# Mutations in an antibody Fv directed at immunity protein Imm1

A tryptophan on a β-strand marks the site on Imm1, an immunity protein from Comamonadaceae, where loops from both chains of this antibody Fv meet. The surrounding surface mixes nonpolar side chains with many acidic ones. Every structure and binding effect described here comes from computation, not from experiment.

Target sequence: MITFDFNGESQLVTSTESMRRLLSRYDETPEFELWAIFSYGPSLCMLRNGGHALLMYLRQEGDSGFSSRSGADCETTVEYRLANGQRDEYPLAWCIDVKQCYEAFAFFFENAGAKLESISWKED

Starting Fv: VH: EVQLVQSGAEVKKPGESLKISCKGSGYKFTLHSIGWVRQMPGKGLEWMGIIRPSSGDTRYSPSFQGQVTISADKSITTAYLQWSSLKASDTAMYYCARIKYHLLPILDYWGQGTLVTVSS VL: DIVMTQTPLSSPVTLGQPASISCRSSQSLLHPANINFLSWLQQRPGQPPRLLIYKAHNRASGVPDRFSGSGAGTDFTLKISRVEAEDVGVYYCMQTLQYPFTFGGGTKVEIK

Binder residues carry the prefix H: (heavy chain) or L: (light chain), and target residues carry none. Numbering is sequential along each chain. Each mutant is made from, and compared with, the template, meaning the best design so far.

At the start, the tryptophan, W35, touches H:L103 and several CDR-L1 residues. H:R52 forms salt bridges with E79 and E89, and H:Y101 lies along the strand from D88 to Y90.

## L:A33L

Should the binder carry L:A33L, its predicted affinity for the target falls. In the template, this CDR-L1 alanine rests against W35. The mutant cannot be placed reliably, so its contacts are unknown, but leucine may be too bulky for the space beside the ring.

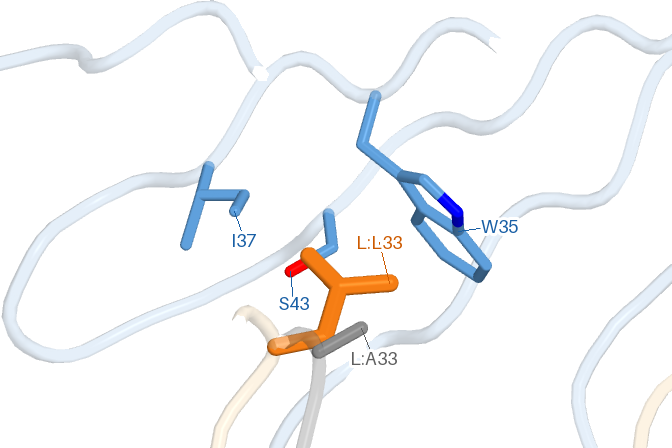
L:A33L with W35, I37 and S43, showing the old side chain in gray, the new one in orange and target residues in blue. Throughout, dashed lines are the polar contacts of just the one model drawn; the text goes by what most predictions agree on, which may be fewer bonds.

## H:L103N and H:L104P

According to the prediction, H:L103N with H:L104P makes the binder worse at holding the target. In CDR-H3, H:L103 contacts W35, C45 and M56 and hydrogen-bonds to Y90 through its backbone, while H:L104 only grazes Y90. The mutant's position is uncertain. A polar amide in a nonpolar patch or a proline constraining the loop could each be responsible.

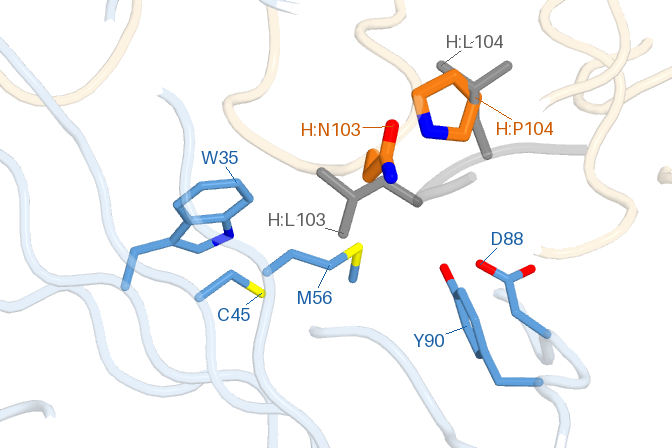
H:L103N and H:L104P with target residues W35, C45, M56, D88 and Y90.

## H:S33G and L:P32E

For H:S33G with L:P32E, the forecast is weaker binding. H:S33 in CDR-H1 hydrogen-bonds to E89, and L:P32 in CDR-L1 lies against D5. No dependable arrangement emerges for the mutant. Glycine removes the bonding hydroxyl and glutamate may repel D5, but the two effects cannot be separated.

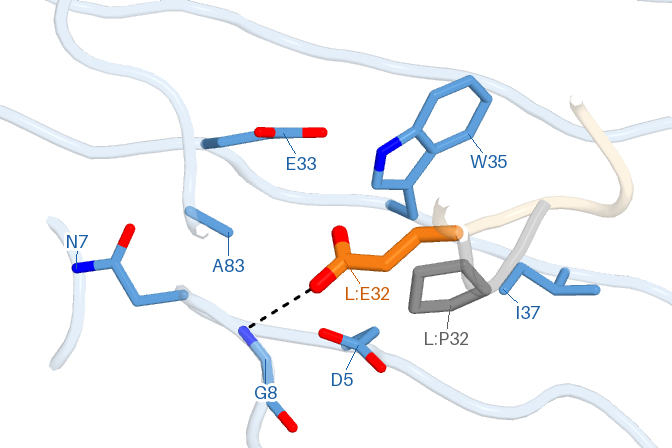
L:P32E with target residues D5, N7, G8, E33, W35, I37 and A83.

## L:N58I

With L:N58I, the binder is expected to bind the target more avidly. The CDR-L2 asparagine only brushes G62, whereas isoleucine settles against S64, plausibly covering this target loop better. Elsewhere, H:K28 gains a salt bridge with D73, and L:P32 replaces L:H31 against W35. This mutant becomes the template.

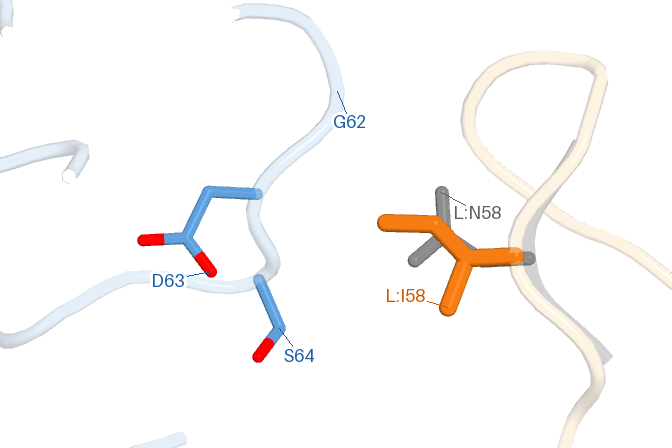
L:N58I with target residues G62, D63 and S64.

## H:Y101Q

H:Y101Q yields a far looser predicted binder than the template. The CDR-H3 tyrosine spans D88, E89 and Y90, and the modelling does not establish where glutamine sits. A narrow, flexible amide probably cannot replace the broad ring against this strand.

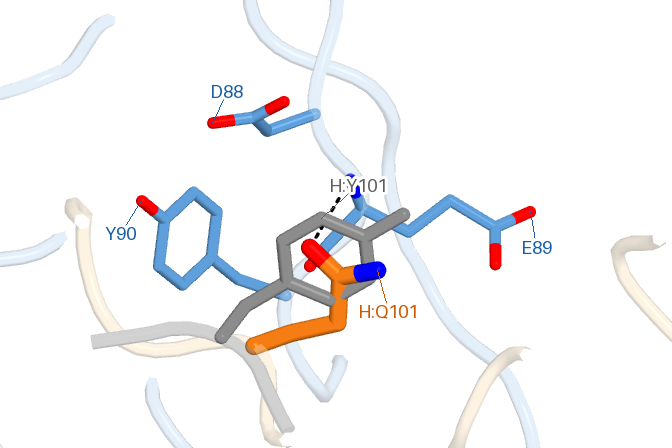
H:Y101Q with target residues D88, E89 and Y90.

## H:H102Y

Against the target, the H:H102Y form is predicted to perform far worse than the template. This CDR-H3 histidine touches M56, W94 and D124, and hydrogen-bonds to D124 and the S64 backbone. The mutant's contacts are unresolved, but the longer tyrosine seems unlikely to reproduce both bonds in the same space.

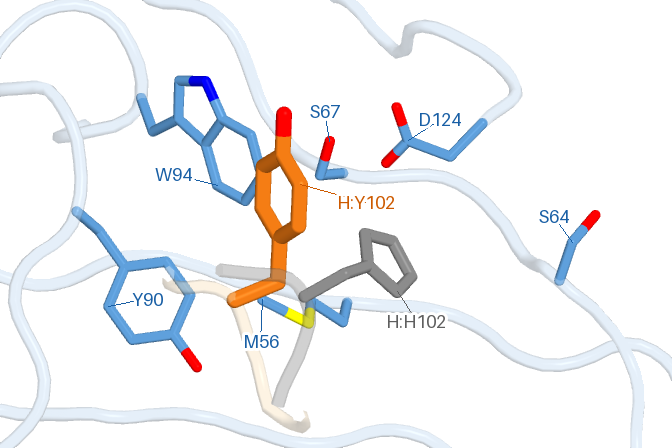
H:H102Y laid onto the template's pose, with target residues M56, S64, S67, Y90, W94 and D124.

## L:A33F

Should the binder carry L:A33F, its computed affinity falls sharply. Alanine still sits against W35 in the template, and the mutant gives no trustworthy complex. Although aromatic rings can stack on tryptophan, this result and that for leucine suggest room for only a small side chain.

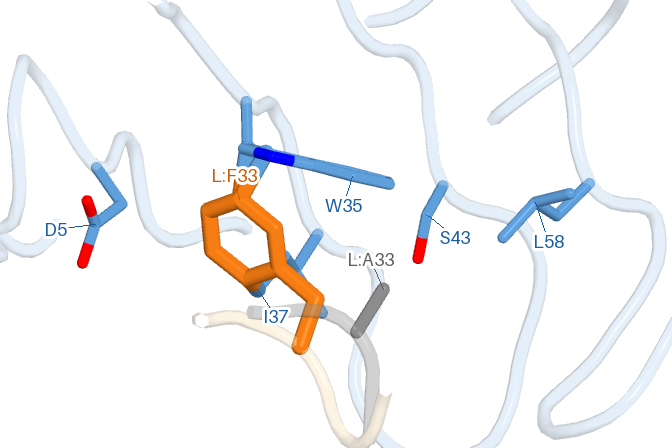
L:A33F with target residues D5, W35, I37, S43 and L58.

## H:L104G

According to the prediction, H:L104G makes the binder far better at holding the target. Leucine makes only glancing contact with D88 and Y90, whereas glycine forms a backbone hydrogen bond to D88. Removing the side chain probably lets CDR-H3 bend or approach enough to make this bond. L:H31 also gains packing against E33 and L82, while L:I35 loses contact with L58. This mutant becomes the template.

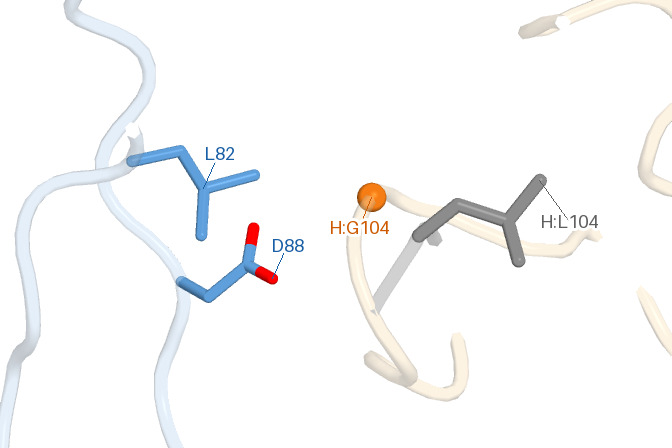
H:L104G with target residues L82 and D88.

## H:Y101S

For H:Y101S, the forecast is much weaker binding. The tyrosine that covers D88 to Y90 is gone, and the mutant cannot be positioned with confidence. Serine offers a hydroxyl but little surface or reach, which suggests that the ring matters.

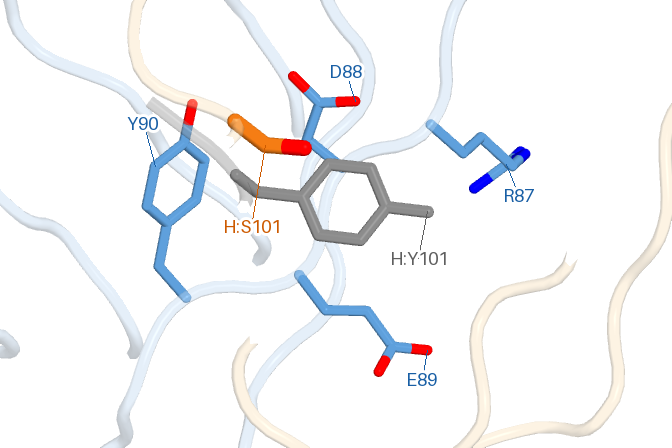
H:Y101S with target residues R87, D88, E89 and Y90.

## H:G104D

With H:G104D, the binder is expected to bind much less avidly. The backbone bond to D88 disappears, and aspartate finds no lasting contact. L:T96 also loses its backbone hydrogen bond to Q86. Repulsion from D88 may contribute, but neutral leucine also lacks the D88 bond, so the side chain itself may be the obstacle.

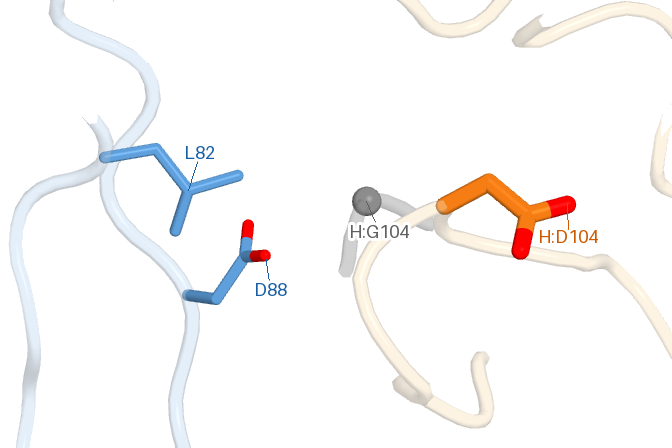
H:G104D with target residues L82 and D88.

## H:Y101K

H:Y101K gives a much looser modelled binder than the template. Lysine might seem suited to the acidic D88 and E89, but no reliable structure emerges to support such a pairing. Positive charge apparently cannot compensate for losing the tyrosine's flat contact with the strand.

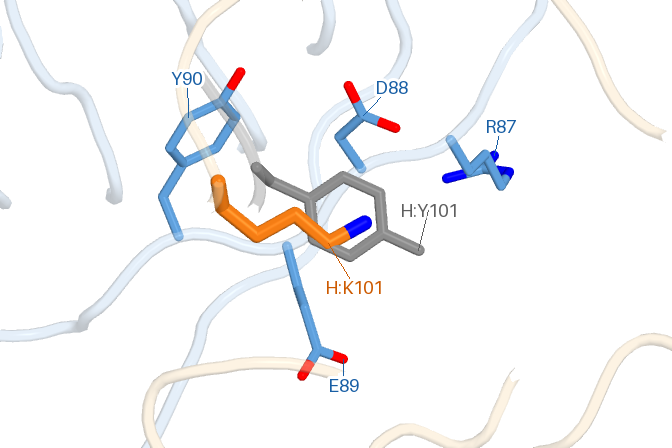
H:Y101K with target residues R87, D88, E89 and Y90.

## L:H31Y

Against the target, the L:H31Y form is predicted to perform about on a par with the template. Both residues hydrogen-bond to E33 and lie against E33 and L82. Tyrosine adds contact with N84 and a hydrogen bond to the A83 backbone, and it is unclear why these bring no gain. The template keeps histidine.

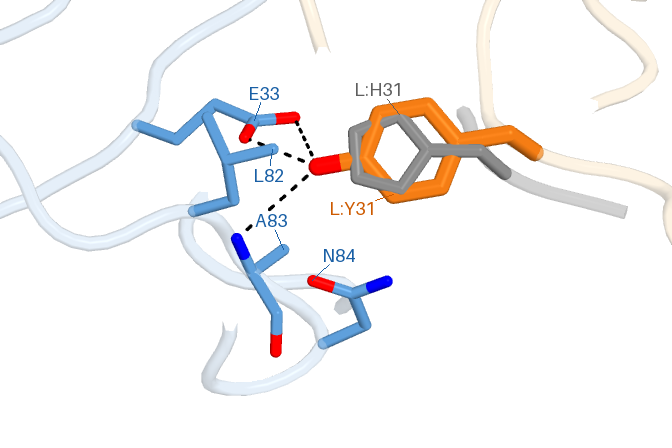
L:H31Y with target residues E33, L82, A83 and N84.

## L:H57S and L:L97Y

Should the binder carry L:H57S and L:L97Y, its predicted affinity rises. In CDR-L2, a histidine without persistent contact gives way to a serine that just reaches G62. In CDR-L3, tyrosine keeps leucine's backbone hydrogen bonds to N84 and Q86 and adds packing against N84. L:H31 and L:P32 both gain contact with A83. The extra coverage of this loop may explain the gain, although neither mutation is tested alone. Both enter the template.

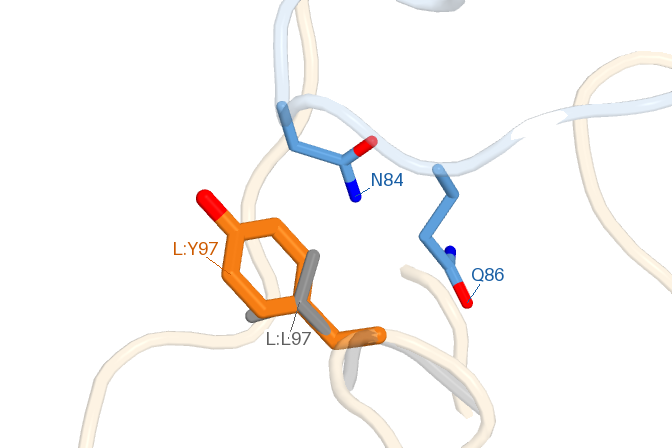
L:L97Y with target residues N84 and Q86.

## L:H31L

According to the prediction, L:H31L makes the binder worse at holding the target. Leucine touches only N84, giving up the hydrogen bond to E33 and the packing against E33, L82 and A83. The H:R52 salt bridge with E89 and the L:Y97 backbone bond to Q86 also vanish. Since tyrosine is tolerated, this position appears to favor a ring that can hydrogen-bond to E33.

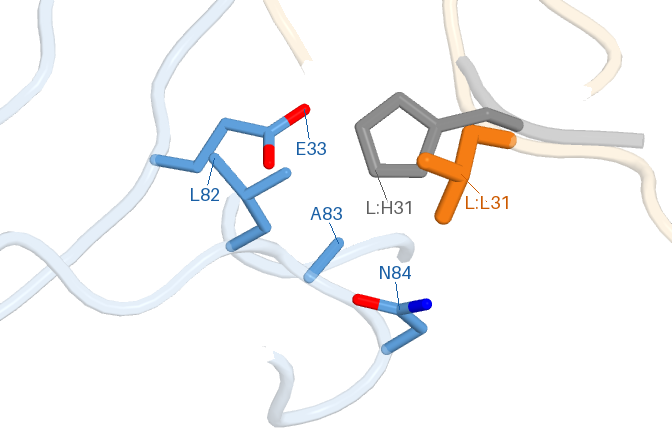
L:H31L with target residues E33, L82, A83 and N84.

## H:G104F

For H:G104F, the forecast is much poorer binding. Phenylalanine forfeits the backbone bond to D88 and makes no stable contact of its own. The H:K28 salt bridge with D73 is lost, as are the contacts of L:H31 and L:P32 with A83. Again, a side chain seems to keep the loop from seating closely.

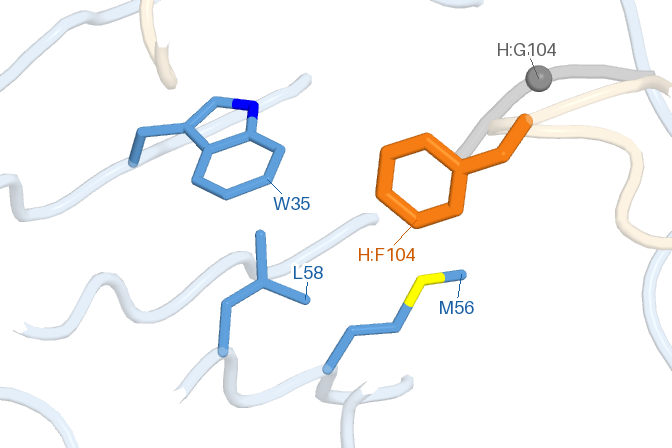
H:G104F, with the template laid onto the mutant's pose and target residues W35, M56 and L58 drawn.

## H:Y101L and H:G104N

With H:Y101L and H:G104N, the binder is expected to bind far less avidly. Leucine retains contact with E89 but not D88 or Y90, and asparagine loses glycine's bond to D88 without a steady replacement. The Fv shifts, separating H:S33 from E89, H:R52 from E79 and H:H102 from M56. Single mutants at both positions suggest that either change could contribute.

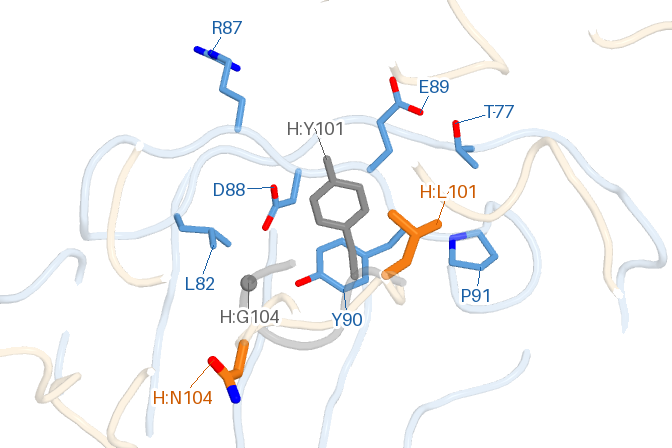
H:Y101L and H:G104N with target residues T77, L82, R87, D88, E89, Y90 and P91.

## H:L104G, L:H57S, L:N58I and L:L97Y together

The best design overall carries these four mutations. It is predicted to bind far better than the starting Fv, and its interface is modelled with confidence.

Final Fv: VH: EVQLVQSGAEVKKPGESLKISCKGSGYKFTLHSIGWVRQMPGKGLEWMGIIRPSSGDTRYSPSFQGQVTISADKSITTAYLQWSSLKASDTAMYYCARIKYHLGPILDYWGQGTLVTVSS VL: DIVMTQTPLSSPVTLGQPASISCRSSQSLLHPANINFLSWLQQRPGQPPRLLIYKASIRASGVPDRFSGSGAGTDFTLKISRVEAEDVGVYYCMQTYQYPFTFGGGTKVEIK

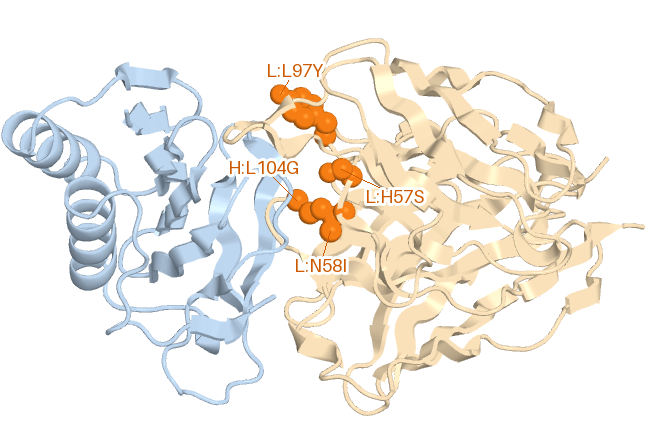
The whole final complex, with the target in pale blue, the binder in pale orange and side chains that differ from the start as orange spheres.

The predictions favor a CDR-H3 fitted closely to the strand from D88 to Y90. H:Y101 supplies a broad ring, H:H102 hydrogen-bonds to D124, nonpolar H:L103 meets W35 and M56, and H:G104 offers its backbone to D88. Nearby, H:S33, H:R52 and H:S54 give E89 polar or positively charged partners.

In the light chain, they favor a small L:A33 beside W35, a hydrogen-bonding ring such as L:H31 facing E33, and nonpolar L:I58 against G62 and S64. L:S57 and L:Y97 are supported only as a pair.

The predictions argue against replacing H:Y101, enlarging H:H102 or L:A33, adding a side chain at H:G104, or removing the hydrogen bond to E33. Paired mutations also suggest, less firmly, avoiding a polar residue at H:L103 or an acidic one beside D5.